Engineer: The target is a DUF6974 domain-containing protein from Alphaproteobacteria: MASNTGFTNVSVQKFASEGDLALFERNWSEHRELVLRKLGEKGLVGFTAHQVWNQDENLTRMYIFEYESPEAVKACIPVWKELETAIFGGIAMKLTAYRGVTVESWKRD

The starting antibody Fv, numbered sequentially along each chain, is: VH: QVQLVQSGAEVKKPGSSVKVSCKASGGTFGNFAIHWVRQAPGQGLEWIGRIDPDDDEINYNQKFKGRATITADKSTSTAYMELSSLRSEDTAVYYCARAKSLMWDLLEYWGQGTLVTVSS VL: QIQLTQSPSSLSASVGDRVTITCSASSSILELYWYQQKPGKAPKAWIYYNEVLVSGVPSRFSGSGSGTDYTLTISSLQPEDFATYYCQQEFDGLVTFGGGTKVEIK

The two are predicted to dock like this:
């Protein structure tokens, strides 16, 4: 069944230390309004940030980016390339991205 | 700037082993997988495997399982690829490579290549 | 393991010609990458995420495709475009390169 959400990117970020996590969260806080506005202009339709609770060290975060279509993801790539050094640079972490087309969706009214 | 510097050319006899090194500089070594790719003379690119230096997760091309051993040493920012039981068809240039961005698996940084010649 | 089949394996064309190279995957993939390699040099990243040009790649290059079928197109071939082009994909930690397409300039 089709959904009204076209394409989702889930980024799971595992930080090497509390210091790396704190630095990332500061960089994100400083840039997030600009980043989300620019992405929204090119087809980002949703964003959520998650503290992952089933990890012992609390050094894992999950960021979910919802796009209106696969084409919107492509249109957003220049925004990410422009800002990736400011957000991610110099931080010891692993980023694992999961990307997929929405094949089912439900939301309570 | 990230640079990948590989060990020098080697001439080996059939049946021996070779170990090629790839030293990374100018970045966070543990954040990125190191890939090994070879190219025989006049032939295409052939992926050998990769290692994630942070947790030592390794994936091998099935063709090389049992002969290739990929390792990494975070303290020296160096990855290694060892190929055993060498044959003449293993004559190739061996490259290490890694991504530039955490978000895309595009291999933008390549070592200079290491020629391994296997001859009797 | 996903296999990539490139076609043609080689071609010769004149400066100014439109050149199209194809890459077919054995099963559906989401992301395809292209590399340019000149003789005696390491490969250079050229196109990623199917169609996004790496910085510095001339705009005469384009990529397209989805599912199993992907193309690289040079709209007006130039002498410096003489090279071999490889497609590449990654799935579940396993990487595959296509066999390459050698482009020769007449």
């Amino acid at each position: 069944m089709a959904s009204n959400t076209g394409f989702t990117n889930v980024s799971v970020q595992k930080f090497a230390s509390e210091g790396d996590l704190a630095l990332f969260e500061r960089n994100w806080s400083e840039h997030r309004e600009l980043v989300l506005r620019k992405l929204g202009e090119k087809g980002l339709v949703g964003f959520t940030a998650h503290q992952v609770w089933n990890q012992d060290e609390n050094l894992t975060r999950m960021y979910i980016f919802e796009y209106e279509s696969p084409e919107a993801v492509k249109a957003c790539i220049p925004v990410w390339k422009e800002l990736e050094t400011a957000i991610f640079g110099g931080i010891a972490m692993k980023l694992t991205a999961y990307r997929g087309v929405t094949v089912e969706s439900w939301k309570r009214d | 700037q990230v640079q990948l510097v590989q060990s020098g050319a080697e001439v080996k006899k059939p049946g021996s082993s070779v170990k090629v090194s790839c030293k990374a500089s100018g970045g966070t070594f543990g954040n990125f997988a190191i890939h090994w790719v070879r190219q025989a003379p006049g032939q295409g690119l052939e992926w050998i495997g990769r290692i994630d230096p942070d947790d030592d997760e390794i994936n091998y091309n099935q063709k090389f399982k049992g002969r290739a051993t990929i390792t990494a040493d975070k303290s020296t920012s160096t990855a290694y690829m060892e190929l055993s039981s060498l044959r003449s068809e293993d004559t190739a240039v061996y490259y290490c490579a890694r991504a530039k961005s955490l978000m895309w698996d595009l291999l933008e940084y390549w070592g200079q290549g290491t020629l391994v010649t296997v001859s009797s | 393991q996903i296999q990539l089949t490139q076609s043609p394996s080689s071609l010769s064309a004149s400066v100014g010609d439109r050149v199209t190279i194809t890459c077919s995957a054995s099963s559906s993939i989401l992301e395809l990458y292209w590399y340019q390699q000149k003789p005696g040099k390491a490969p250079k990243a050229w196109i990623y995420y199917n169609e996004v040009l790496v910085s510095g790649v001339p705009s005469r290059f384009s990529g397209s495709g989805s599912g199993t079928d992907y193309t690289l197109t040079i709209s007006s071939l130039q002498p410096e475009d003489f090279a071999t082009y490889y497609c590449q994909q990654e799935f579940d930690g396993l990487v595959t390169f296509g066999g390459g397409t050698k482009v020769e300039i007449k």

Analyst: All structures and binding outcomes here are computational estimates, and none has been measured.

Engineer: Consider light Tyr49Phe in CDR-L2, where tyrosine rests against the target's helical Val73, Lys74 and Ile77. Does it raise, lower or preserve binding?

Analyst: It preserves predicted binding, and the starting design remains the current lead. Phenylalanine keeps those contacts, suggesting the hydroxyl is dispensable, though light Tyr48 loses a hydrogen bond to target Lys81.

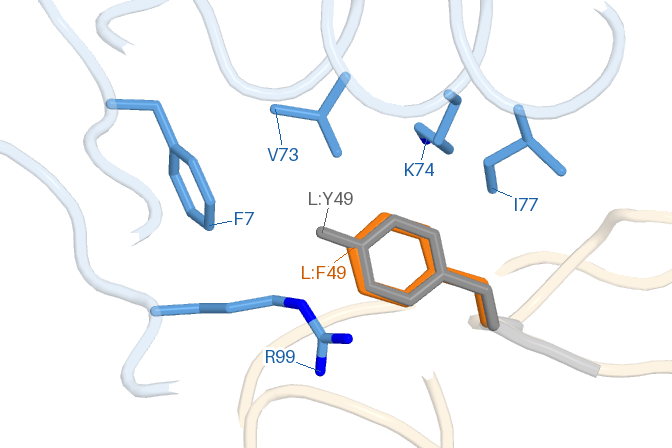
Light Tyr49Phe, old side chain gray and new orange, with target Val73, Lys74 and Ile77 in blue. The close-ups each come from a single predicted structure, whose polar contacts are dashed; some don't hold up in repeat predictions, and the text doesn't count them.

Engineer: Heavy Gly30 in CDR-H1 has no stable target contact. Would Gly30Tyr disrupt binding?

Analyst: No, modelled binding looks undisturbed. Tyrosine reaches target Ala16, Ala92 and Met93, while light Tyr48 again loses its hydrogen bond. With no net gain, glycine stays.

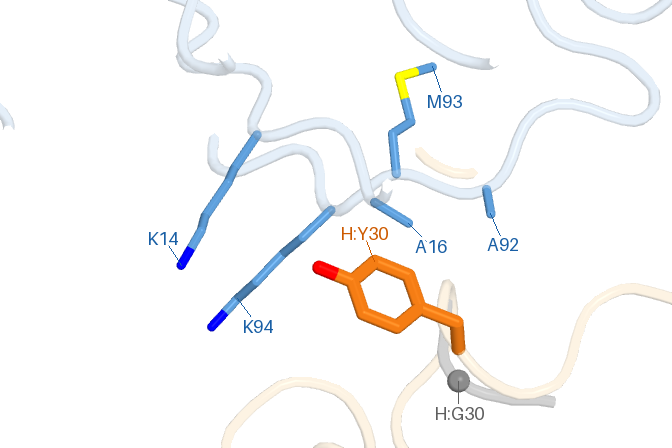
Heavy Gly30Tyr with target Ala16, Ala92 and Met93.

Engineer: Heavy Thr28 in CDR-H1 touches Ala92 in a target loop. What is the expected outcome of Thr28Ile?

Analyst: Probably improved binding, making this the current lead. Isoleucine covers target Gly90, Ile91 and Ala92, and that broader nonpolar contact likely helps, although the same light Tyr48 bond disappears.

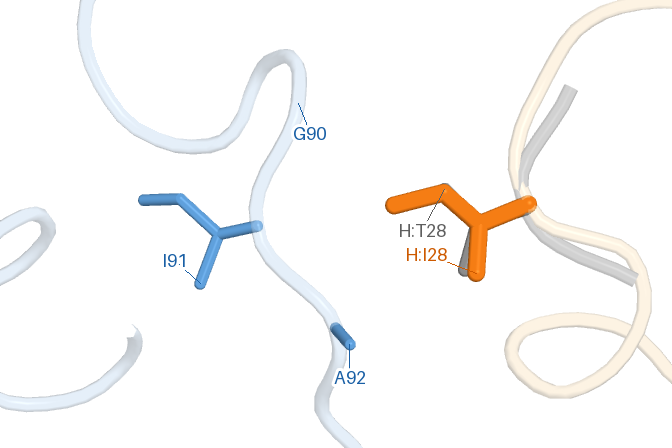
Heavy Thr28Ile with target Gly90, Ile91 and Ala92.

Engineer: Heavy Met103 in CDR-H3 meets target Trp80, Glu84 and Phe88, and its backbone hydrogen-bonds to target Arg99. Does the Met103Leu variant bind more tightly than the current lead?

Analyst: No, predicted binding is essentially unchanged, so methionine stays. Leucine keeps all but the Glu84 contact; a similarly sized hydrophobic residue apparently suffices.

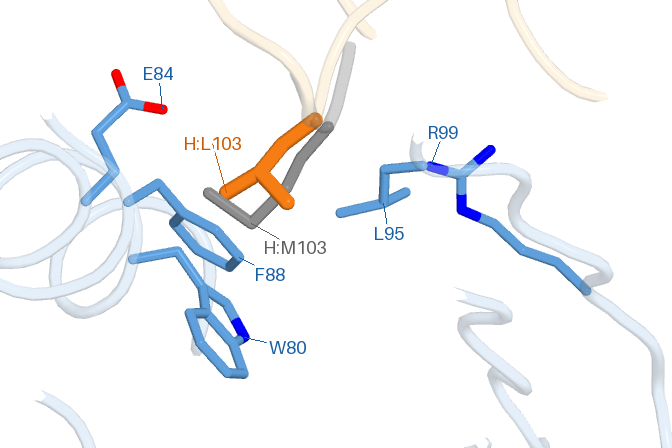
Heavy Met103Leu with target Trp80, Glu84, Phe88 and Arg99.

Engineer: Assume heavy Asp54Phe is introduced in CDR-H2, where aspartate makes no lasting contact. Is binding predicted to drop?

Analyst: No, it is predicted to rise sharply, and this becomes the current lead. The ring settles against target Lys14, Phe15, Ala16, Met93 and Lys94, mostly strand residues. It probably buries nonpolar surface, including the lysines' hydrocarbon stems.

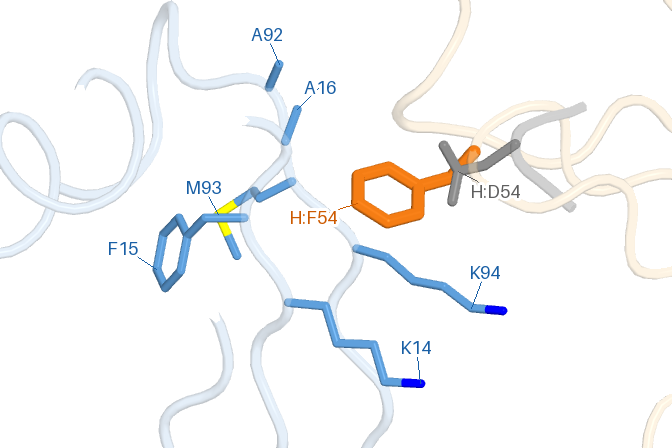
Heavy Asp54Phe with target Lys14, Phe15, Ala16, Met93 and Lys94.

Engineer: Consider heavy Leu102Pro in CDR-H3, where leucine lies against target Phe88 and Met93. Does it raise, lower or preserve binding?

Analyst: It lowers predicted binding. Proline keeps both partners and adds target Leu95, and heavy Glu108 gains a salt bridge to target Lys81, but heavy Phe54 loses target Phe15. These contacts don't readily explain the decline; proline may strain the loop.

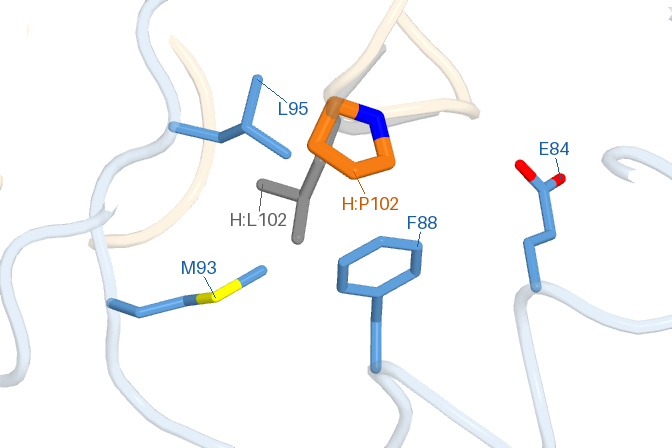
Heavy Leu102Pro with target Phe88, Met93 and Leu95.

Engineer: Heavy Asn31 in CDR-H1 hydrogen-bonds to the target backbone at Ile91 and Met93 and touches Ala92. Would Asn31Met disrupt binding?

Analyst: Yes, predicted binding is severely disrupted. Methionine only grazes target Phe88, Ile91 and Met93, and heavy Ile28 loses target Ala92. The likely cause is removing the amide that pairs with the backbone.

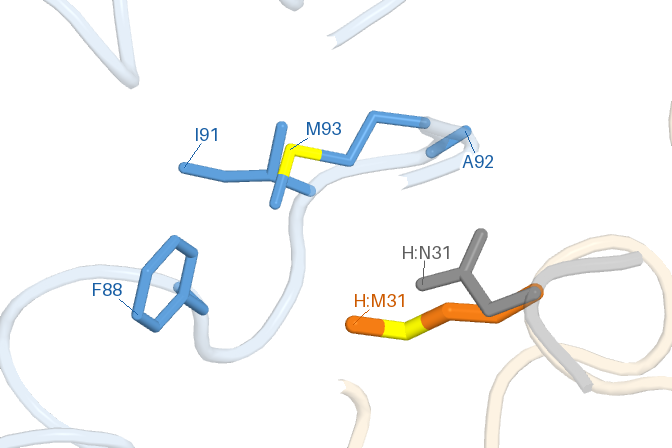
Heavy Asn31Met with target Phe88, Ile91, Ala92 and Met93.

Engineer: Light Val52 in CDR-L2 contacts target Ile77. What is expected of Val52Tyr?

Analyst: Probably improved binding, and the current lead takes this mutation. Tyrosine spans the target helix at Lys74, Ile77 and Pro78 and hydrogen-bonds to the Lys74 backbone, which plausibly explains the gain. Elsewhere, heavy Trp104 gains target Trp80, light Tyr49 loses target Val73, and heavy Lys100 nears the like-charged target Lys81.

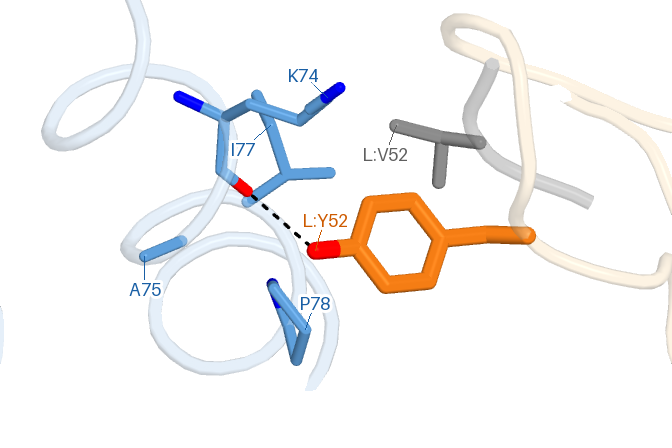
Light Val52Tyr with target Lys74, Ile77 and Pro78.

Engineer: Back at heavy Leu102, beside target Phe88 and Met93, does the Leu102Gly variant bind more tightly than the current lead?

Analyst: No, computed binding is far weaker. Glycine holds no stable contact, and target Glu84's new contacts with heavy Ser101 and Trp104 don't compensate. Emptying a hydrophobic site and loosening the loop probably both hurt, as may heavy Glu108 approaching that same glutamate.

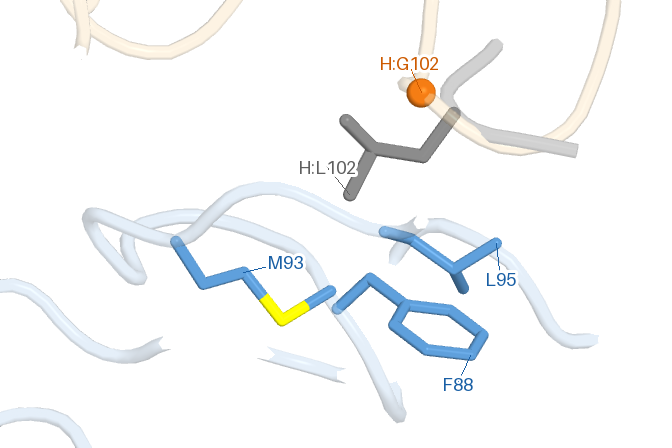
Heavy Leu102Gly with target Phe88, Met93 and Leu95.

Engineer: Assume heavy Met103Trp replaces the methionine lying against target Trp80, Glu84 and Phe88. Is binding predicted to drop?

Analyst: Yes, it is predicted to drop. Tryptophan touches target Trp80, Phe88 and Leu95, with a backbone hydrogen bond to Arg99, but heavy Trp104 loses target Trp80. Since leucine is tolerated without touching Glu84 either, excess bulk seems the likelier cause.

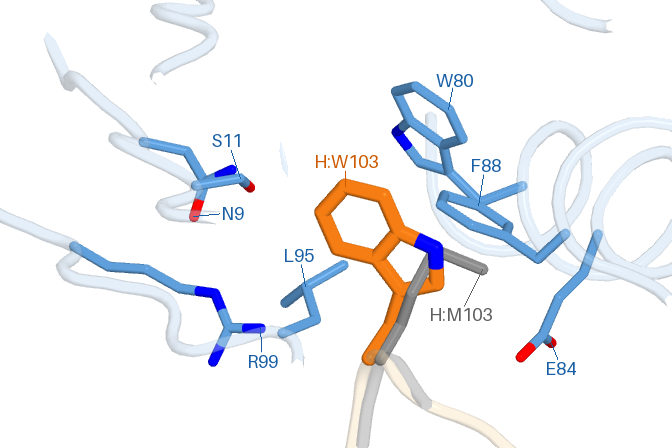
Heavy Met103Trp with target Trp80, Glu84, Phe88 and Leu95.

Engineer: Heavy Phe54 covers target Lys14, Phe15, Ala16, Met93 and Lys94. What is the expected outcome of Phe54Gln?

Analyst: Probably diminished binding. Glutamine hydrogen-bonds to the target's Met93 backbone but gives up the ring's packing, and heavy Asn31 loses target Ala92. The polar bond appears a poor exchange for that buried surface.

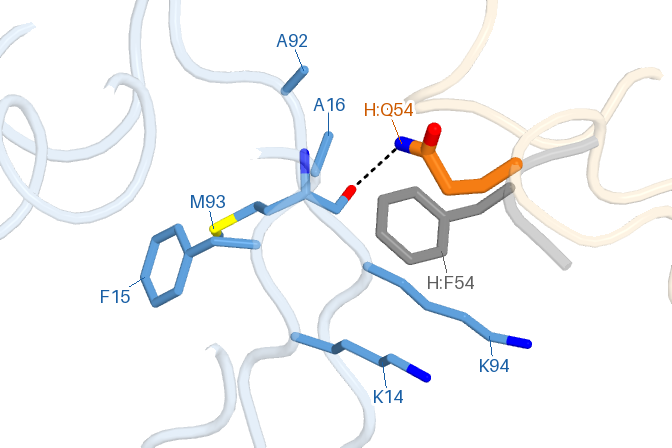
Heavy Phe54Gln with target Lys14, Phe15, Met93 and Lys94.

Engineer: Consider heavy Ile28Val, where isoleucine lines target Gly90, Ile91 and Ala92. Does it raise, lower or preserve binding?

Analyst: It lowers modelled binding. Valine retains only Gly90, so being one carbon shorter seemingly leaves the rest of the loop out of reach.

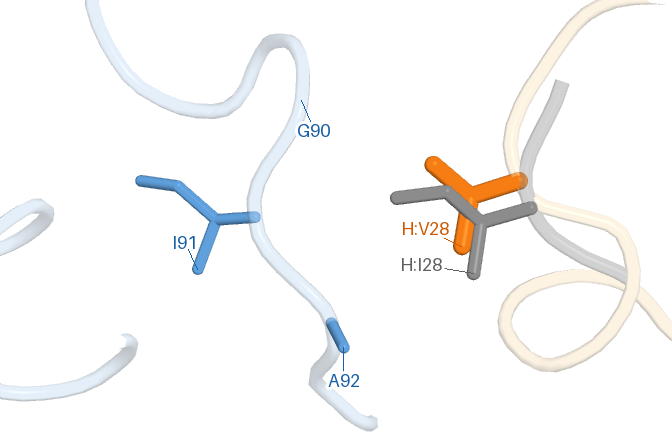
Heavy Ile28Val with target Gly90, Ile91 and Ala92.

Engineer: Would heavy Ile28Ser, against that same target loop, disrupt binding?

Analyst: Yes, predicted binding suffers. Small, polar serine makes no persistent contact, which fits a need for nonpolar reach here.

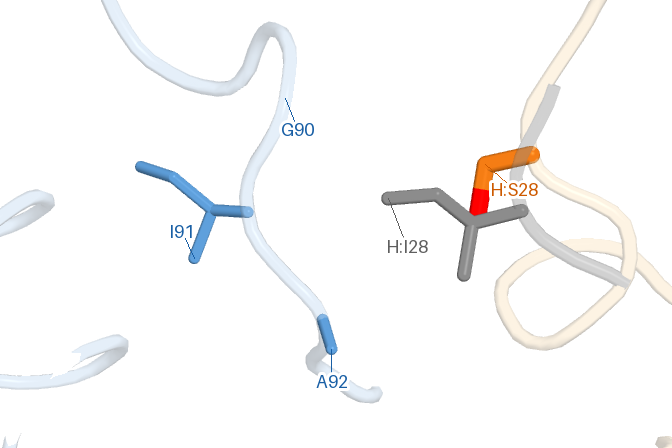
Heavy Ile28Ser with target Gly90, Ile91 and Ala92.

Engineer: Light Tyr49 now touches target Lys74 and Ile77. What is expected of Tyr49Arg?

Analyst: Probably diminished binding. Arginine keeps only Ile77 and sits near target Arg99, so charge repulsion likely compounds the ring's loss. Heavy Trp104 also loses target Trp80, and light Tyr48 loses target Ile77.

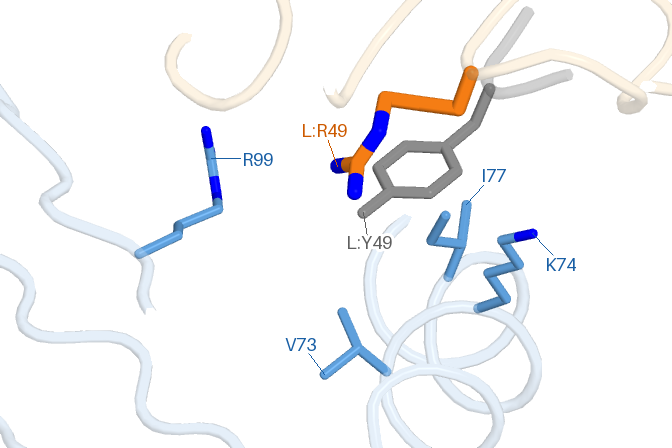
Light Tyr49Arg with target Lys74, Ile77 and Arg99.

Engineer: Starting from that same tyrosine, does the light Tyr49Trp variant bind more tightly than the current lead?

Analyst: No, computed binding is essentially unchanged, so tyrosine stays. Tryptophan keeps target Lys74 and Ile77 and adds Val73 and Arg99. An aromatic ring seems sufficient, with extra size bringing no benefit.

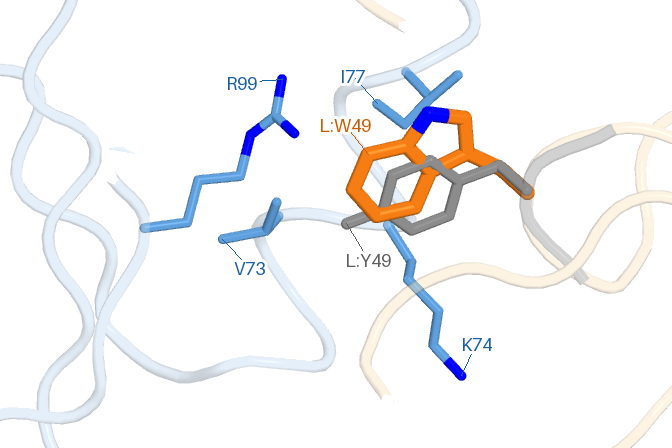
Light Tyr49Trp with target Val73, Lys74, Ile77 and Arg99.

Engineer: Assume heavy Phe54Tyr adds a hydroxyl to the ring covering target Lys14, Phe15, Ala16, Met93 and Lys94. Is binding predicted to drop?

Analyst: Yes, it is predicted to drop. Tyrosine hydrogen-bonds to the target backbone at Lys14 and Phe15 but stops packing against Phe15 and Ala16. Accommodating the hydroxyl may shift the ring from its best fit.

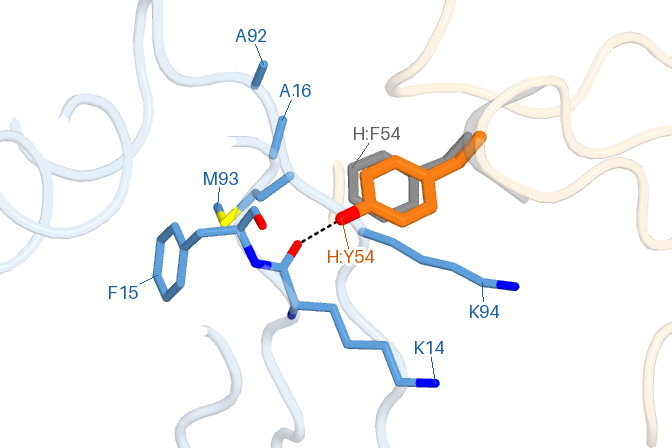
Heavy Phe54Tyr with target Lys14, Phe15, Ala16, Met93 and Lys94.

Engineer: Which variant ranks best overall?

Analyst: The one carrying heavy Thr28Ile, heavy Asp54Phe and light Val52Tyr, predicted to bind far better than the start, with a confidently modelled interface: VH: QVQLVQSGAEVKKPGSSVKVSCKASGGIFGNFAIHWVRQAPGQGLEWIGRIDPFDDEINYNQKFKGRATITADKSTSTAYMELSSLRSEDTAVYYCARAKSLMWDLLEYWGQGTLVTVSS VL: QIQLTQSPSSLSASVGDRVTITCSASSSILELYWYQQKPGKAPKAWIYYNEYLVSGVPSRFSGSGSGTDYTLTISSLQPEDFATYYCQQEFDGLVTFGGGTKVEIK

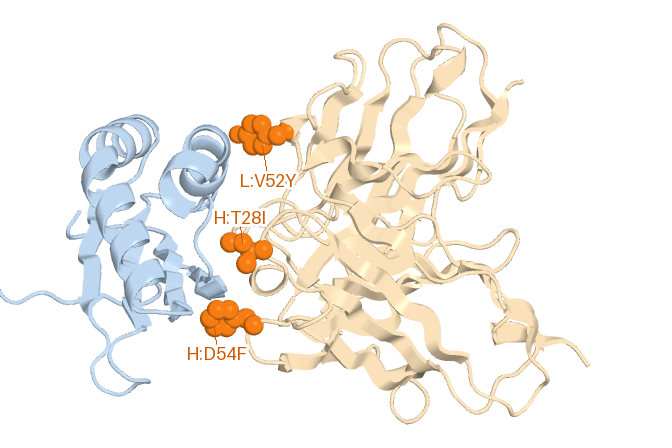
The final complex, target pale blue and binder pale orange, with side chains that differ from the start as orange spheres.

Engineer: What does this target want from a binder?

Analyst: On the heavy chain, the predictions favor phenylalanine at 54 against the target's strands, isoleucine at 28 along its Gly90 to Ala92 loop, and asparagine at 31 for backbone hydrogen bonds. Around target Phe88, they favor leucine at heavy 102 and methionine or leucine at heavy 103. On the light chain, they favor tyrosine at 52 and an aromatic residue at 49 against the helix bearing target Ile77.

Modelled salt bridges, untested by mutation, join heavy Asp52, Asp55 and Glu57 to target Lys94, light Glu31 to target Arg99, and light Glu51 to target Lys74.

The predictions weigh most against methionine at heavy 31, glycine at heavy 102 and aspartate at heavy 54. They also disfavor glutamine or tyrosine at heavy 54, smaller residues at heavy 28, proline at heavy 102, tryptophan at heavy 103, and arginine at light 49, beside target Arg99.